Mutating a minibinder against an IS605 OrfB transposase

The target is an IS605 OrfB family transposase from Desulfurococcus amylolyticus, possibly a single domain of it.

Target sequence: MITLHLTTCSEGSDEKIIEFLKLFRDATQIVVNRIWSLDTIPSMKTLHKMFYKELRVYGFRAHHAKHVYSYARAIVKSARKRNSKKPILRKLTARIDRYDYKLDLESRTLILKLHNGYDARLSC

Starting minibinder, 90 residues: MSVKEFLEKNYKVSIQISLENEEADNGGKKYKFSLIATFHKKGDDDDDDDAIIRVVKASFDISDPEEAKAKLDLFMAMLRLGDEFAKDAQ

Computed backbone of the complex, before any changes:
């Protein structure tokens, strides 16, 4: 077990960021596994139909869900191009677009909108 | 129209966050928190092939509060650069 402490410049939201990253990775792995079992890689429209509602049930916001299946698709596409085994994700990474962050450049504040309605505030 | 308004009108900014081993081993228990802002041309949200114009990245050791503060300050300062982005882009 790894205990992480992200208290610098955060206002007590470190645990929610880590929880979000773990959820994002685990959800991405689920989509990777499902795509990997298919003969062809689905289009983005097909992935939306297949996964969007399920991903929302995990607590993701709309654009979080979109980035989960988009990222999963890219991972599978790359691995098949390299003729590699099914990808197993270990890195904690997520993409958040403008629908899921609030940026105040004057106050040097970045708010990340996370799963389950949580916010993480990074300010210095 | 100001440069900031021009940039916000013509670009999307997305933020990637990640946590990764800085030393690439599990014995170190040292993790690097990364914030990566990617500027894309005004884009089709359904198009994964967004043209990337600029990348702003800050990465810091999450166990080093002074480094984290300095790197976050730099990241936020670079995100403020609507005006300076225009000057650099000439």
């Amino acid at each position: 077990m790894i205990t992480l402490h992200l208290t610098t410049c955060s206002e007590g939201s470190d645990e929610k960021i880590i929880e979000f990253l773990k959820l994002f990775r685990d959800a991405t792995q689920i989509v990777v596994n499902r795509i990997w079992s298919l003969d062809t890689i689905p289009s983005m429209k097909t992935l939306h139909k297949m996964f969007y509602k399920e991903l929302r049930v995990y607590g993701f916001r709309a654009h979080h869900a979109k980035h989960v299946y988009s990222y999963a698709r890219a991972i599978v596409k790359s691995a098949r191009k390299r003729n590699s085994k099914k990808p197993i994700l270990r890195k904690l990474t997520a993409r958040i677009d403008r629908y899921d962050y609030k940026l105040d450049l004057e106050s040097r504040t970045l708010i990340l909108k996370l799963h389950n309605g949580y916010d993480a505030r990074l300010s210095c | 129209m100001s440069v900031k308004e021009f940039l916000e009108k013509n670009y999307k900014v997305s933020i990637q966050i990640s946590l990764e081993n800085e030393e690439a081993d599990n014995g170190g228990k040292k993790y690097k928190f990364s914030l990566i802002a990617t500027f894309h041309k005004k884009g089709d949200d359904d198009d994964d092939d967004d043209a990337i114009i600029r990348v702003v990245k800050a990465s810091f050791d999450i166990s080093d509060p002074e480094e984290a503060k300095a790197k976050l300050d730099l990241f936020m300062a670079m995100l403020r650069l609507g005006d300076e982005f225009a000057k650099d882009a000439q």

All structures and binding outcomes here are computed predictions, and none has been checked by experiment.

The first variant, with L19R, D50W, L79Q and R80G, scores far below the starting design and cannot be placed reliably on the target. Originally, L19 in the binder's first strand lies against target L92, while L79 and R80 in its second helix cover target L103 and L105. Putting charge, polarity or a gap beside these leucines plausibly hurts, though no mutation can be singled out.

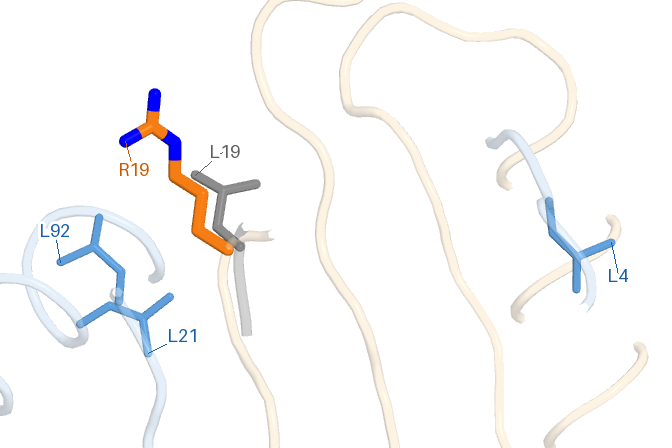
L19R near target L4, L21 and L92, with the old side chain in gray, the new one in orange and target residues in blue. Dashes in these pictures mark polar contacts in a single prediction; some don't hold up in repeat predictions, and the text doesn't count them.

The loop mutation D48E is predicted to be tolerated, with no gain. The pose shifts, but neither acidic side chain holds a steady contact with the target, and the starting sequence remains the working design.

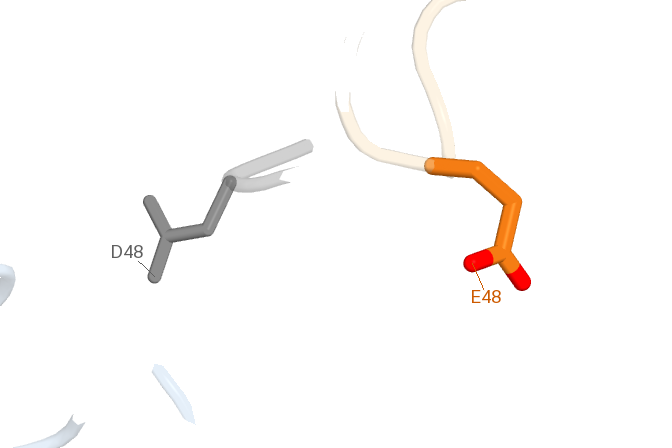
D48E, with the old binder laid onto the new pose and no target residue close enough to draw.

Combining E20L, F33M, D45Q and D48M leaves predicted affinity about the same. In the second strand, methionine takes over phenylalanine's contact with target L6. M48 settles against target H67 and R95, while L20 and Q45 engage little or nothing. None of the four is kept.

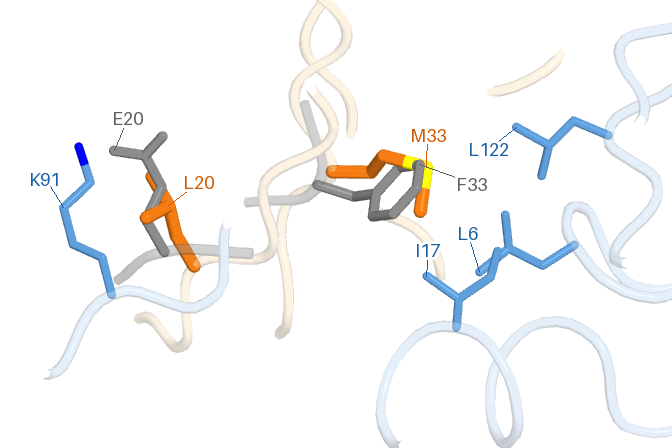
F33M and E20L, with target L6, I17, K91 and L122.

F33N alone is predicted to diminish binding sharply. A small polar amide replaces the ring that rests on target L6, and the binder no longer finds a convincing placement. Position 33 appears to need a nonpolar side chain.

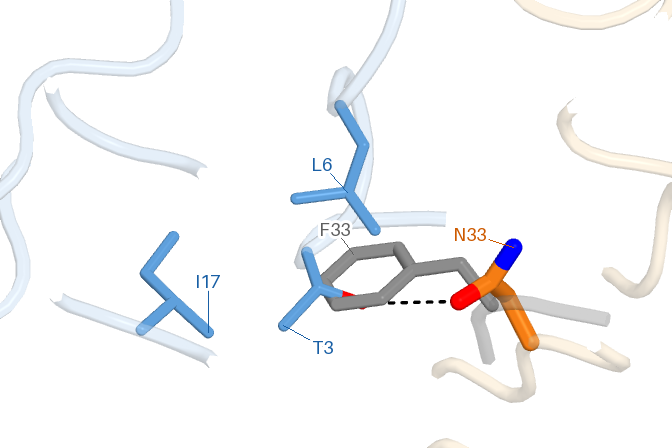
F33N, with target T3, L6 and I17.

M76F, in the second helix, is predicted to boost binding and enters the working design. Phenylalanine touches the same target residues as methionine: L103, R108, T109 and L110. A broad, rigid ring may fill this patch better than a flexible chain. The pose also shifts, bringing binder Q16 to target A94 and R95, and binder L35 to target L110.

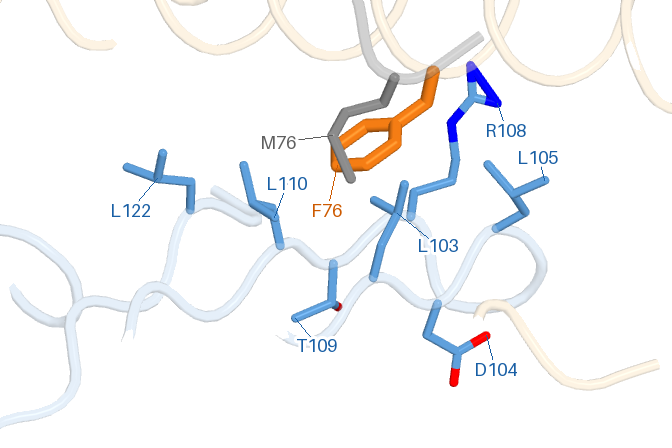
M76F, with target L103, R108, T109 and L110 among its neighbors.

I62L scores level with the working design and is left out. The loop isoleucine has no stable partner in this pose, and leucine only grazes target D14, so the swap changes little.

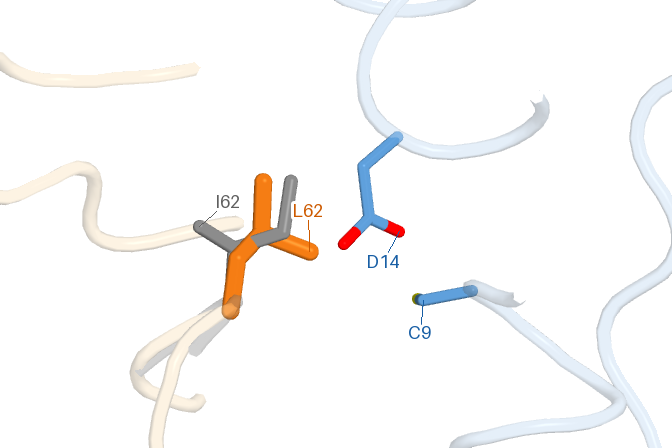
I62L, with target C9 and D14.

L7Y, in the first helix, leaves predicted affinity essentially unchanged. Tyrosine reaches target L105 where leucine has no lasting contact, but the extra touch brings no evident benefit, and L7 stays.

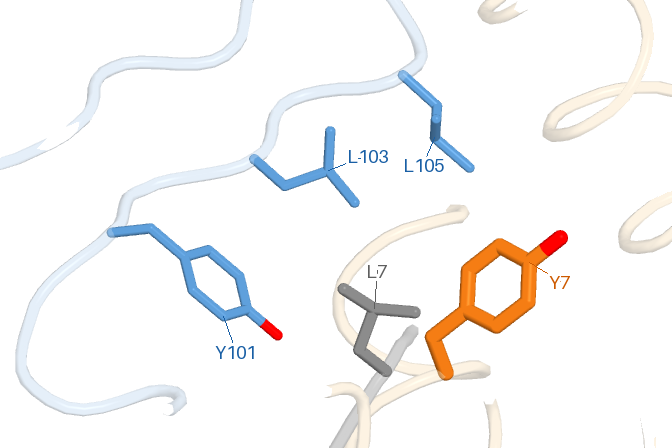
L7Y, with target Y101, L103 and L105.

K4Q, in the same helix, is expected to enhance affinity and is carried forward. Lysine only brushes target L103. Glutamine hydrogen bonds to the backbone of target L103 and L105 and lies against D104 and L105. Its amide can both donate and accept hydrogen bonds, which probably suits this exposed backbone.

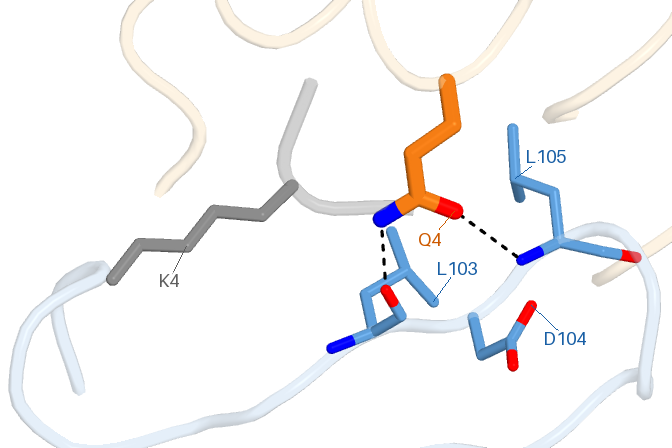
K4Q beside target L103, D104 and L105, with the old binder laid onto the new pose.

With L7F, I15L and F76Y together, predicted affinity is much lower. F7 meets target L103, and L15 preserves the backbone pairing with target I96. Y76 hydrogen bonds to the backbone of target L110 and L122, but gives up the ring's packing against T109 and L110. Binder Q4 and Q16 also lose hydrogen bonding. The hydroxyl may push the ring out of place, although the other mutations could share the blame.

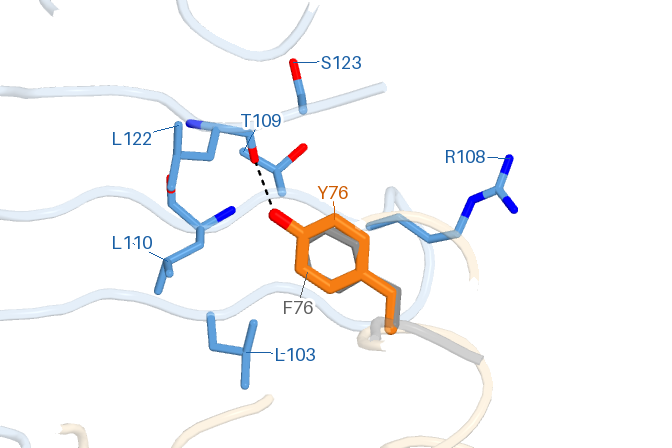
F76Y, with target L103, R108, T109, L110 and L122.

I17N, in the binder's first strand, is predicted to be severely damaging. Isoleucine reaches into a hydrophobic cluster of target F20, L21, I96 and L112. Asparagine keeps the backbone pairing with target A94 but loses all that packing, suggesting that pairing cannot make up for a polar group in an oily pocket.

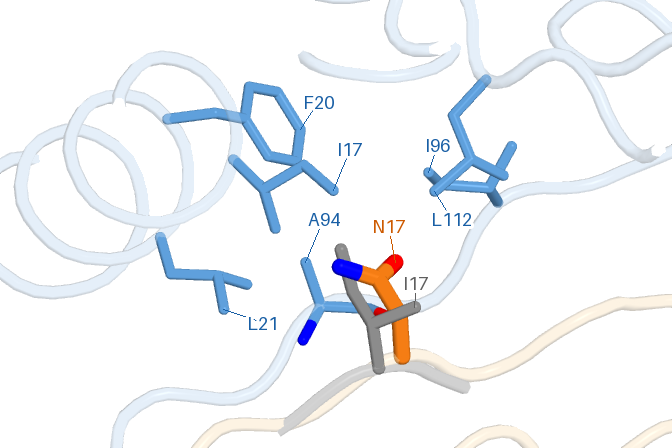
Binder I17N, with target F20, L21, A94, I96 and L112.

A variant with V13I, I17V, F33I and A68K scores above the working design and replaces it. I13 retains the backbone hydrogen bond to target Y101. V17 fills less of the pocket but stays nonpolar and still touches target L21. I33 lies against target D14 and I17, where the ring had been meeting target I17 and L122. In the second helix, K68 adds contacts that alanine lacks, leaning on target C9 and forming a salt bridge with D14. That charge pair is an attractive explanation, but its effect is not isolated.

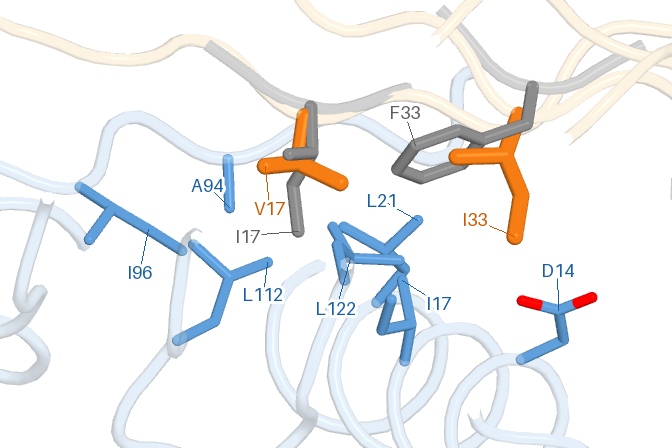
Binder I17V and F33I, with target D14, I17, L21, I96 and L122.

Together, Q4W, S18Y and L72V are expected to reduce affinity greatly. Tryptophan covers target L103 and L105 without glutamine's bonds to their backbone. Y18 stays against target T93 but loses serine's hydrogen bond, and the shorter V72 hardly reaches target L122. Each removes an interaction, so any could contribute.

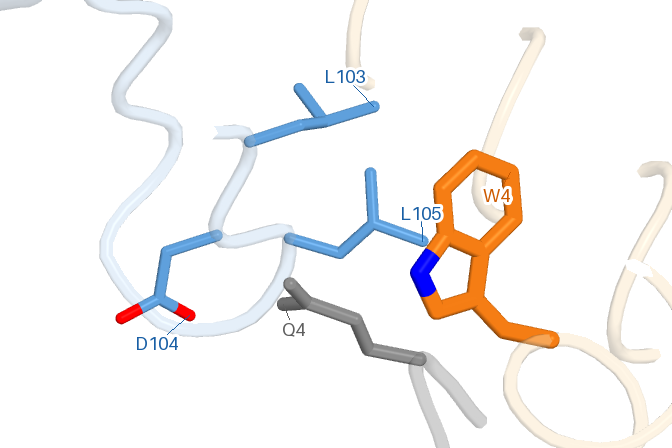
Q4W, with target L103, D104 and L105.

The combination of I33D, D73N and F76L scores far below the working design. D33 puts a negative charge near target D14, where it is likely repelled. L76 keeps only target R108 from the patch that phenylalanine covers. N73 trades a salt bridge with that arginine for a hydrogen bond and touches target L6. The earlier single mutations make positions 33 and 76 the stronger suspects.

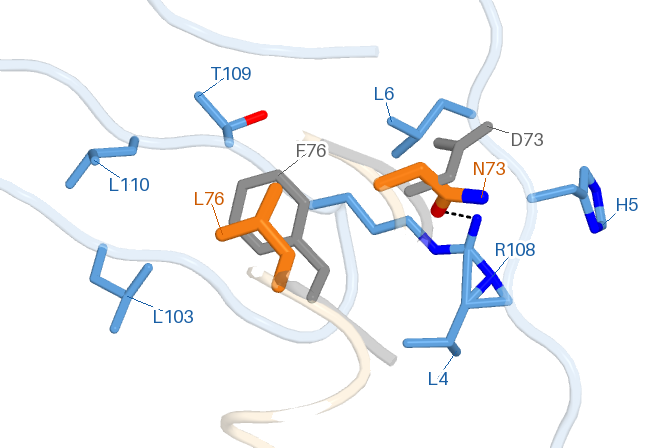
F76L and D73N, with target L6, L103, R108, T109 and L110.

Introducing I13M, V17Y and K69S is predicted to diminish binding steeply. M13 gains contact with target Y101 and L103, and Y17 with target I17 and L112. However, the pose shifts, pulling binder I33 off target D14 and I17 and binder L72 off target L122. S69 also retains little of lysine's contact with target C124. Tyrosine may be too bulky for the pocket, gaining contacts at its neighbors' expense.

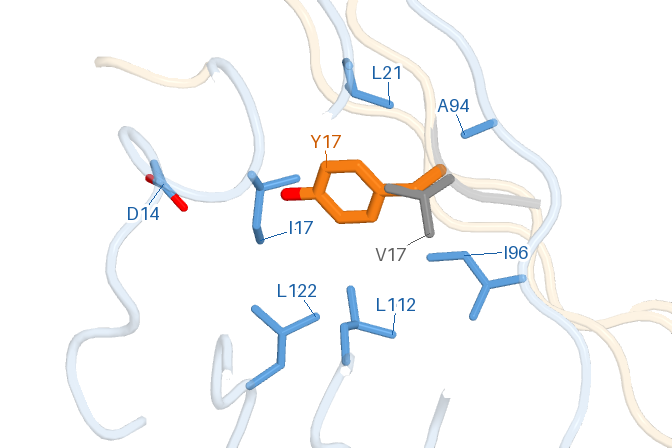
Binder V17Y, with target I17, L21, A94, I96 and L112.

Predicted affinity is higher with D46E, F60Y and D73N, and all three join the working design. The longer E46 forms a salt bridge from its loop to target R98, while binder D47 pairs with target R95. In the third strand, Y60 turns a faint contact with target D14 into packing and a hydrogen bond. N73 again swaps the salt bridge to target R108 for a hydrogen bond, so that charge pair seems dispensable. The gain cannot be assigned to one mutation.

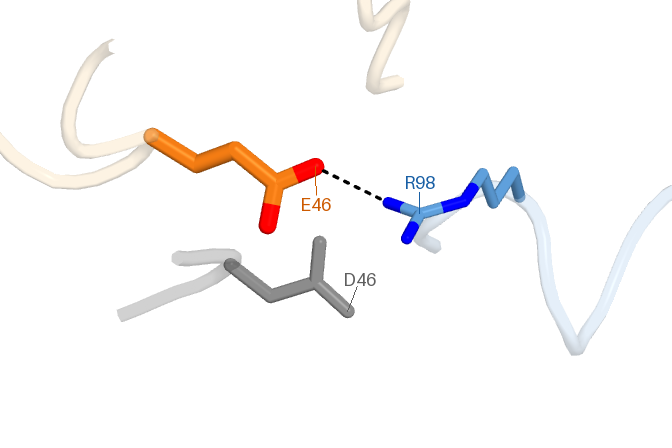
D46E and target R98, with the old binder laid onto the new pose.

R80N is predicted to be tolerated but offers no advantage, so it is not adopted. Both arginine and asparagine merely skim target L105, suggesting that this helix position is now peripheral.

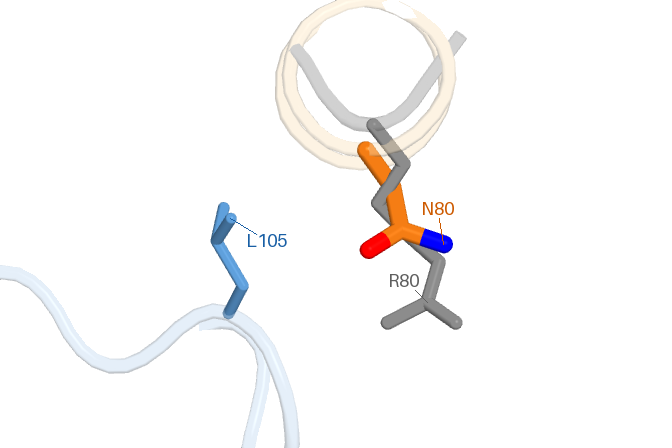
R80N, with target L105.

A variant carrying S14V, S59A and R80N is predicted to be highly damaging. V14 rests against target R95 as serine does, and neither A59 nor N80 holds a contact. The pose shifts, and despite new contacts with target L6 and L21, binder Q16 loses target A94 and R95, and E46 loses target R98. Since R80N alone is neutral, suspicion falls on the serine replacements, but their own contacts do not explain the drop.

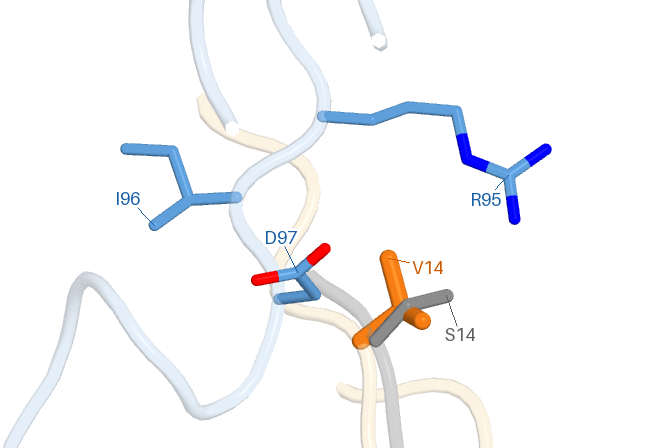
S14V, with target R95, I96 and D97.

The best design overall carries K4Q, V13I, I17V, F33I, D46E, F60Y, A68K, D73N and M76F. It scores far above the start, and its interface is predicted with confidence.

Final sequence: MSVQEFLEKNYKISIQVSLENEEADNGGKKYKISLIATFHKKGDDEDDDDAIIRVVKASYDISDPEEKKAKLNLFFAMLRLGDEFAKDAQ

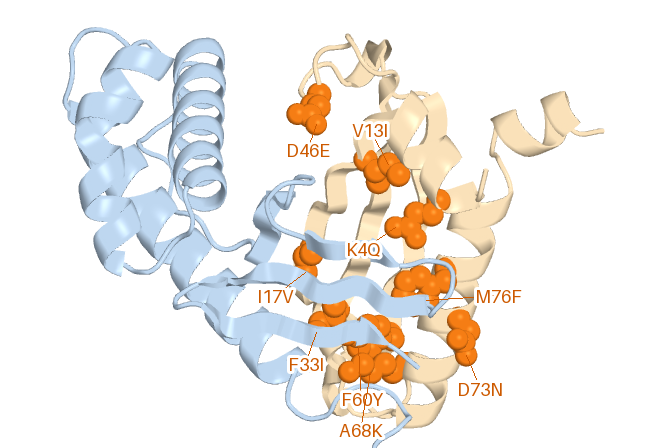
The final complex, with the target in pale blue, the binder in pale orange and side chains that differ from the start as orange spheres.

Against this target, the predictions favor a binder strand, residues 13 to 19, that pairs with the backbone of target L92, A94 and I96. Binder position 17 does best with a compact hydrophobic side chain such as isoleucine or valine, and position 33 with a nonpolar one. The clearest individual gains come from phenylalanine at 76, over target L103 and R108 to L110, and glutamine at 4, bonding to the backbone of target L103 and L105. The best design also keeps leucines at 19, 72 and 79 against target leucines.

Around this core, the predictions favor polar partners, though the evidence comes from grouped mutations: binder K68 and Y60 for target D14, and acidic residues at 46 and 47 for target R98 and R95. They argue against asparagine at 17 or 33 and, less directly, against aspartate at 33, tyrosine at 17, tryptophan at 4, and tyrosine or leucine at 76.